The binder covers a mostly helical face of a DUF1440 domain-containing protein from Mesorhizobium. Leucine, alanine and methionine side chains make much of this surface nonpolar, while arginines and glutamates line its edges. An 86-residue minibinder lays the strands of its sheet across it.

Target sequence: MSGRPFDRALLGILAGVAATMAMTATMRRLHAILPDDERYPLPPRELVDNSVVAADEDGLRSKTLLAHFGFGGFTGALFALLPAIRGDGVVYGLGVWALSYFGWIPAARILAPAHRHAFRRNSLMIAAHIVWGLTLSKSLKEMESAADEAFASSGKRPMRPKEKAERRRG

Starting binder sequence: DDDYYFRFEFRRYPNGGVRVIYRPNNNPDPDEDEPEFFVLIVTFHLEDGERVITVTIIFGDLIVVITIIFDGDDVTIDIEFYDNDQ

The predicted pose of the binder on its target:
């Protein structure tokens, strides 16, 4: 899938969603072990809570998930468009964390004070973004491989090692 | 850890698809009634020579199926929503 930028961005969005699923699982697990005074909602939920007037918990949760996965998909697309870092998903994930929590989030005055004072919460988010970056890189590689194999049969099909192995056995 | 089951699977379909399953809960049994169960399935295949990507997202009570068809330079995107019955 090294073709058009649109094709790379599409797979990046899908990989970003998968990575965000893994990150969400990590965040929920680590959030449960925080001390009581630090167990207030995590940054994705805090962003929605501070930016949206929600009438109920279900509505607020839905908006948090949409924003959370939307951002993950967007940043995943950017990863797919930056070919030089394909093997360094961790670096990209940490970069996204740093740019978000030292850049645009404080600039929008949403959460800057919170992450500066809660070291355990910052550690949680860093760990979550490491998981995100690893999952992003793996998911993108798997999706690109699957797409290349499936779509190659529309034109010229390359001789694959498993086809040679099957012919050798047969 | 011991009390929390975290599963992240990549499964290759014979038609070149990829399945990603994520269950962020303490229970390893995927058949349990778990409200936070997330599934992402991405498949790649050819339909009459056209490239097709099918994306299935299962999130709680909502199933989203996205079908992306590449016909030359044209791209068709179809999005369908379903209820995830118990």

At the outset, binder Phe6, Phe8 and Phe10 line the first strand, Tyr22, Phe38 and Leu40 gather around target Met21, and binder Phe44 lies near target Met143 and Phe151. All structures and binding effects described here come from computational prediction, and none has been measured. Each variant carries one binder substitution and is compared with the current lead, initially the starting design.

P28E is predicted to be neutral. The loop proline has no persistent partner on the target, and the glutamate only grazes target Ala32, so the added charge finds nothing to pair with. Binder Phe59 loses its contact with target Leu65, at no evident cost.

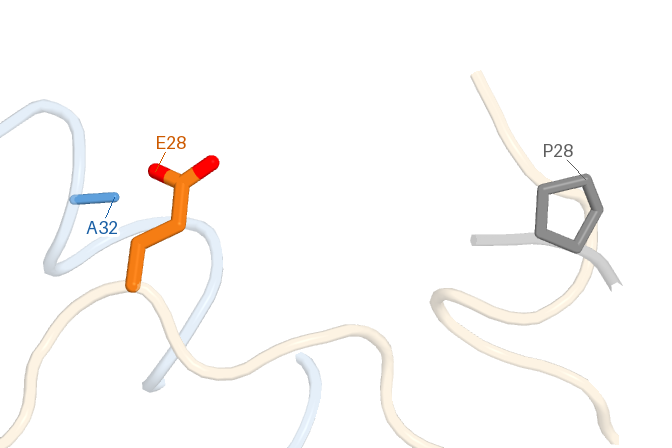
P28E near target Ala32, with the earlier binder overlaid on the new pose, the old side chain in gray, the new one in orange and target residues in blue. Each close-up shows one of several predicted models, with close polar atoms joined by dashes; the text counts only contacts that most of the models share.

G17N comes out level with the current lead in the prediction. The glycine, in the second strand, lies just within reach of target Ala146, whereas the asparagine makes no lasting contact. Its amide could form hydrogen bonds, but no target partner appears.

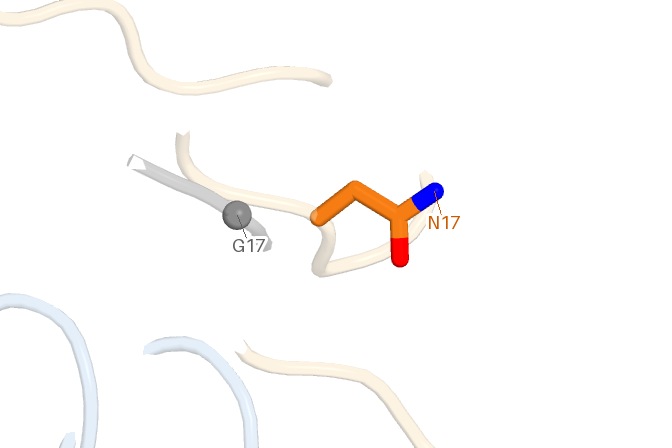
G17N with the earlier binder overlaid on the new pose and no target residue near enough to draw.

F10A is expected to leave affinity essentially unchanged. The phenylalanine rests against target Lys138, Ser139 and Glu142, while alanine only brushes Glu142. The binder resettles, bringing its Phe8 to target Lys138 and its Phe6 to target Met21. These contacts may compensate, and a large nonpolar ring may have little to offer such polar neighbors anyway. The starting design remains the lead.

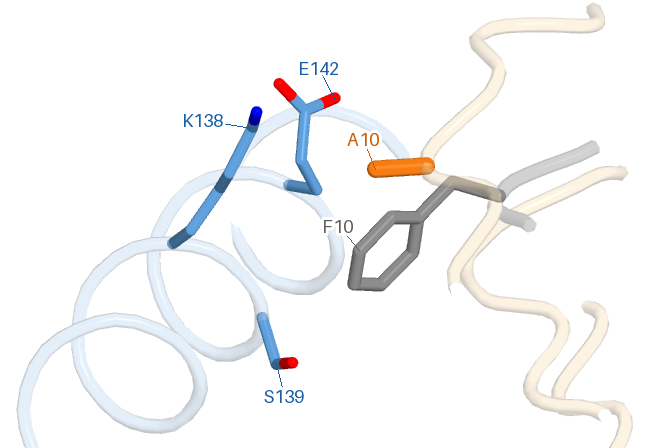
F10A with target Lys138, Ser139 and Glu142.

H45Y comes out ahead in the prediction. Both histidine and tyrosine, in the third strand, make only glancing contact with target Ala150 and Phe151, so the local contacts do not explain the gain. The binder does sit differently: its Tyr5 reaches target Arg29, its Phe6 trades target Ala25 for Ala18 and Met21, and its Phe10 leaves target Lys138 and Ser139. The benefit may come from this new seating. H45Y is carried forward in the new lead.

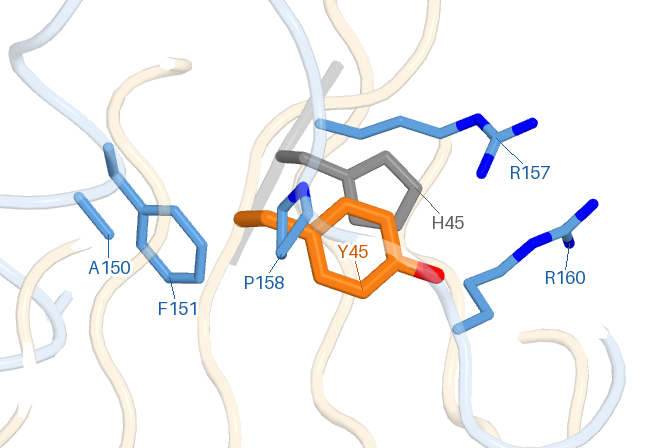
H45Y with target Ala150, Phe151, Arg157, Pro158 and Arg160, the earlier binder overlaid on the new pose.

F44E is predicted to be strongly deleterious. The phenylalanine, next along the same strand, nestles among target Leu11, Met143, Ala146, Ala147 and Phe151. With glutamate there, the binder can no longer be placed reliably on the target. The likely reason is that the substitution removes a broad hydrophobic contact and puts a carboxylate, which is costly to strip of water, into a nonpolar pocket. Phe44 stays.

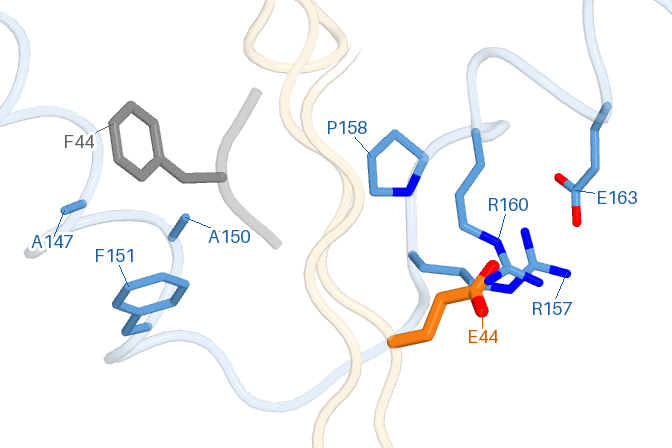
F44E overlaid on the earlier design's pose, with target residues including Ala147, Ala150 and Phe151.

With D78L, the design falls behind in the prediction. Neither aspartate nor leucine at this sixth-strand position holds a contact with the target, so any effect is probably indirect. The binder moves: its Phe6 exchanges target Ala18 for Ala25, its Phe8 leaves target Glu142 for Ala18 and Thr135, and its Phe10 loses target Ala146. The contacts do not reveal why, and the aspartate is retained.

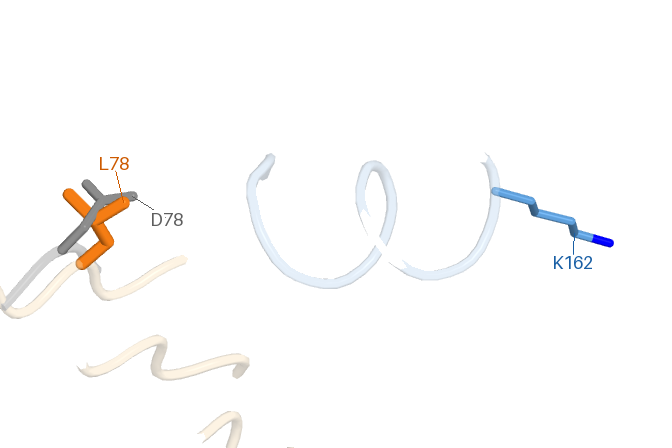
D78L with target Lys162.

F10T is expected to enhance affinity. In the current lead, binder Phe10 leans on target Ala146, while the threonine that replaces it hydrogen-bonds to target Glu142. Binder Phe8 gains target Lys138, although binder Tyr22 gives up its own hydrogen bond to Glu142, and binder Phe6 and Leu40 lose target Ala18 and Val17, respectively.

Alanine has already suggested that the ring is dispensable, and threonine adds a hydroxyl suited to the neighboring carboxylate. That could explain their different outcomes, though the two were tried in different leads. F10T joins H45Y in the lead.

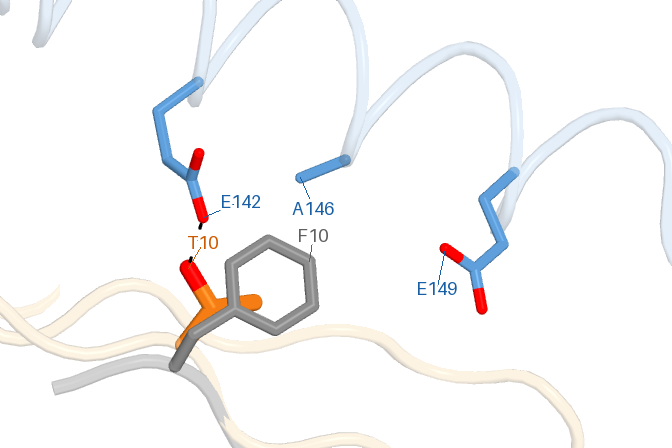
F10T with target Glu142, Ala146 and Glu149.

For P24G, the prediction is a large gain in affinity. The proline, in the second strand, has no regular contact with the target, and glycine merely skims target Met21. The larger changes lie elsewhere, as the binder repositions. Its Tyr4 now lies against target Arg28 and makes a backbone hydrogen bond to target Arg29, and its Pro28 meets target Thr24. Binder Leu40 loses target Met21, and the salt bridge between binder Arg51 and target Asp7 opens.

Proline restricts the backbone, whereas glycine allows it many conformations. That freedom plausibly lets the following loop and the nearby N-terminal segment settle onto the target. The current lead now carries H45Y + F10T + P24G.

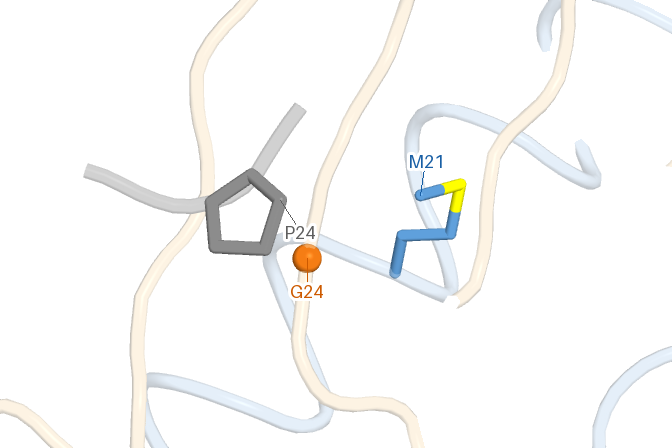
P24G with target Met21.

F59Y makes no appreciable difference in the prediction. Either ring at this fourth-strand position lies against target Leu65. Tyrosine preserves the aromatic surface, but its hydroxyl picks up no new interaction, and the lead keeps phenylalanine.

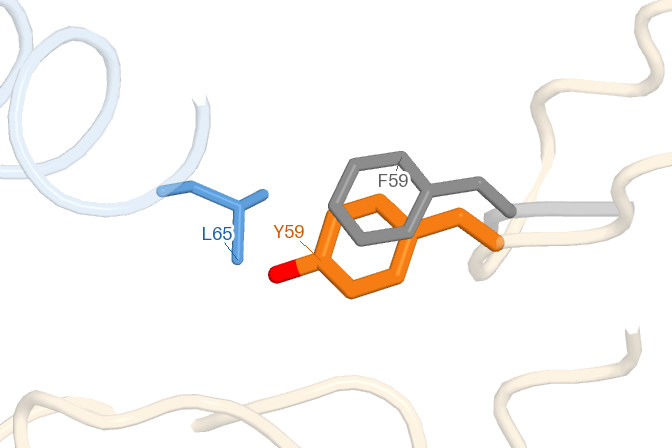
F59Y with target Leu65.

The loop substitution N26S is predicted to be neutral. Asparagine lightly touches target Met21, Thr24, Leu65 and Phe69, while the smaller serine sits more firmly against Phe69. Binder Tyr22 also gains a hydrogen bond to target Ser139. These additions bring no clear advantage, and the substitution is not kept.

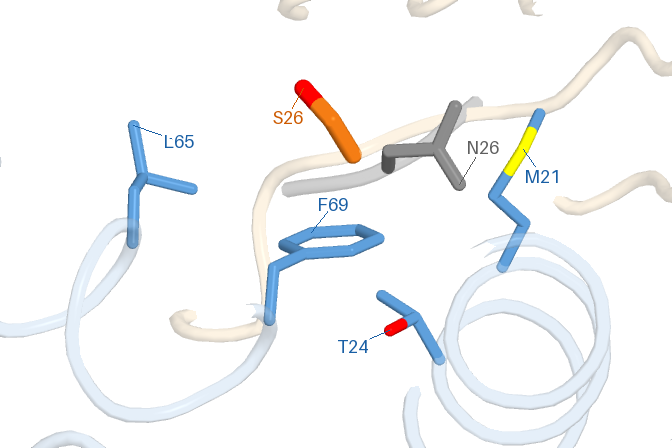
N26S with target Met21, Thr24, Leu65 and Phe69.

No change in affinity is expected from D1E. It lengthens the binder's first side chain by one methylene and keeps the negative charge, and neither version engages the target consistently. A new contact between binder Phe70 and target Arg4 does not alter the result.

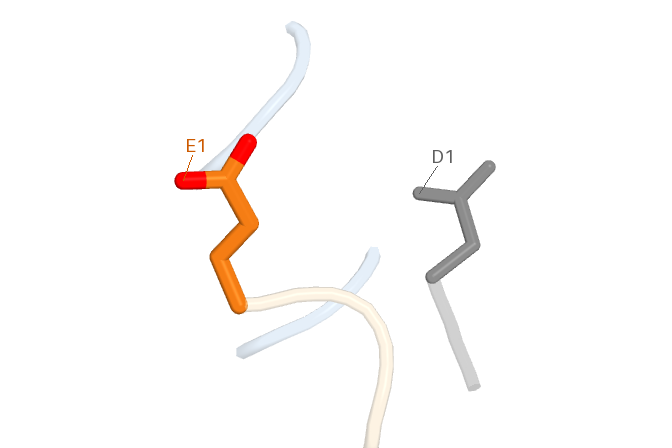
D1E with the earlier binder overlaid on the new pose and no target residue within drawing range.

V52M ties with the current lead in the prediction. Valine, in the fourth strand, is at the fringe of target Phe151, and the longer methionine makes no more of that contact. Binder Phe70 reaches target Met1, again without evident benefit.

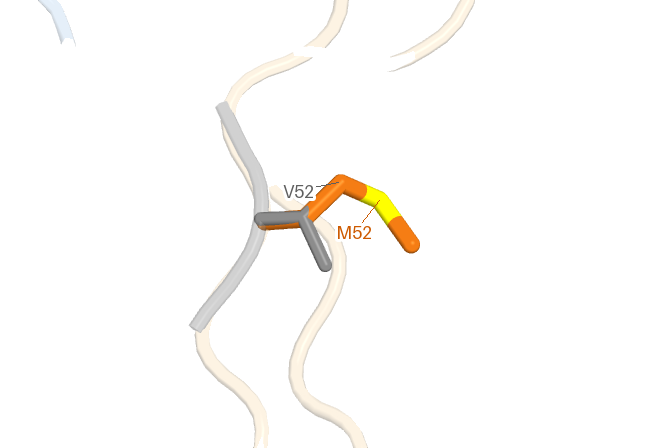
V52M, with no target residue close enough to show.

N27E has a neutral predicted effect. The loop asparagine hydrogen-bonds to target Arg28 through the backbone, and glutamate keeps this bond while adding a salt bridge to target Arg61. Salt bridges at a protein surface often yield little, because both charges already interact well with water, and that may be the case here. The lead is unchanged.

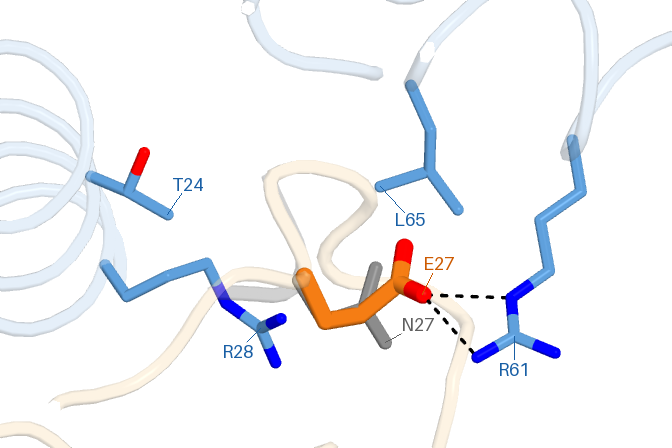
N27E with target Thr24, Arg28, Arg61 and Leu65.

R23M comes out neither ahead nor behind in the prediction. Arginine and methionine at this second-strand position both have only marginal contact with target Met21. Removing the positive charge thus creates no substantial new hydrophobic contact.

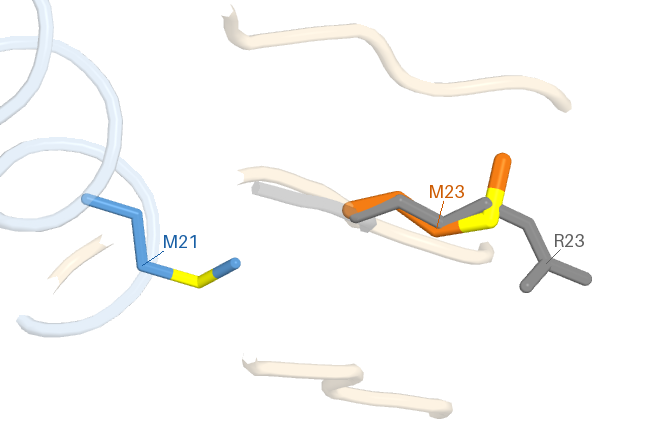
R23M with target Met21.

F6L is expected to reduce affinity. In the current lead, binder Phe6 spans target Ala18, Met21, Ala22 and Thr135, but leucine reaches only Met21 and Ala22. The hydrogen bond from binder Thr10 to target Glu142 also disappears, as do the contacts of binder Val20 with target Glu142 and binder Val42 with target Met143. Leucine is hydrophobic too, so the loss probably reflects size and shape: a broad, flat ring covers this patch of mostly small side chains better. The phenylalanine is retained.

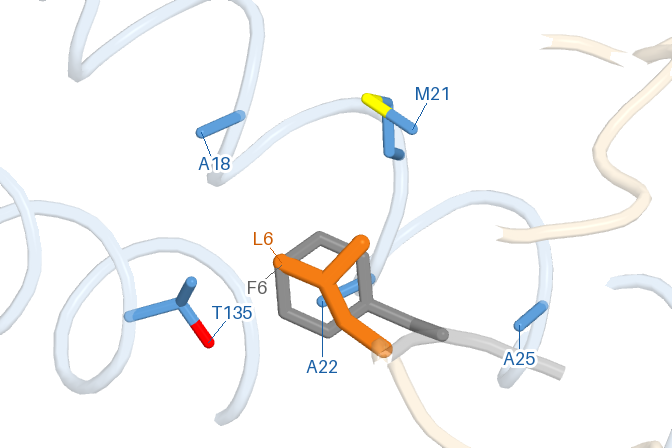
F6L with target Ala18, Met21, Ala22, Ala25 and Thr135.

N27W is predicted to be neutral. Tryptophan preserves the backbone hydrogen bond to target Arg28 and adds contact with target Leu65, while binder Pro28 loses target Thr24. Since asparagine, glutamate and tryptophan fare alike, the backbone seems to matter more at this position than the side chain.

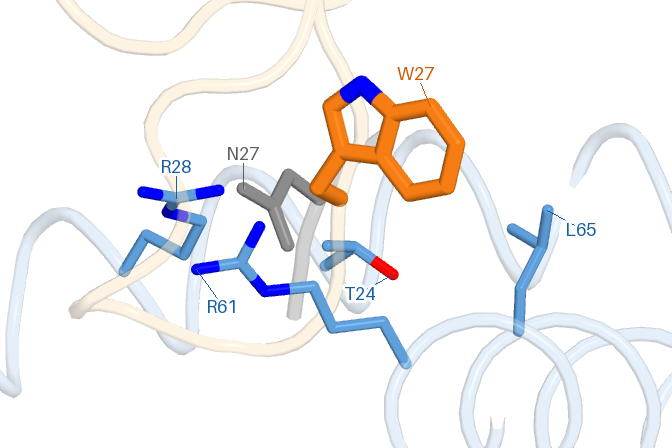
N27W with target Thr24, Arg28, Arg61 and Leu65.

The best design overall carries F10T + P24G + H45Y. It comes out far ahead of the starting design in the prediction, and its interface is modelled with confidence.

Final binder sequence: DDDYYFRFETRRYPNGGVRVIYRGNNNPDPDEDEPEFFVLIVTFYLEDGERVITVTIIFGDLIVVITIIFDGDDVTIDIEFYDNDQ

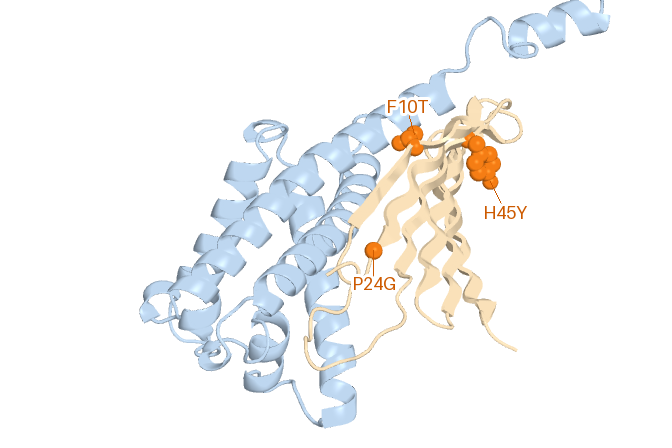
The final complex, with the target in pale blue, the binder in pale orange and the side chains that differ from the start as orange spheres.

Against this target, the predictions favor two aromatic anchors: binder Phe44 in the pocket around target Leu11, Met143 and Phe151, and binder Phe6 across target Ala18, Met21, Ala22 and Thr135. Binder Tyr22, Phe38, Leu40 and Val42 cover the largely nonpolar surface between them, although these positions were not varied. Near target Glu142, a small hydroxyl-bearing side chain is favored at binder position 10, and tyrosine is preferred to histidine at position 45, perhaps for how it seats the binder.

The largest predicted gain comes from glycine at binder position 24. With it, binder Tyr4 engages target Arg28 and Arg29, and the loop that follows the glycine brings Pro28 against target Thr24, Pro44, Leu65 and His68, while binder Asp29 and Glu32 pair with target Arg45 and Arg61. The predictions argue against a negative charge at binder position 44, a smaller aliphatic side chain at 6, proline at 24 and leucine in place of Asp78. Extra charge or bulk at the rim, even where it makes a new contact, brings no clear predicted benefit.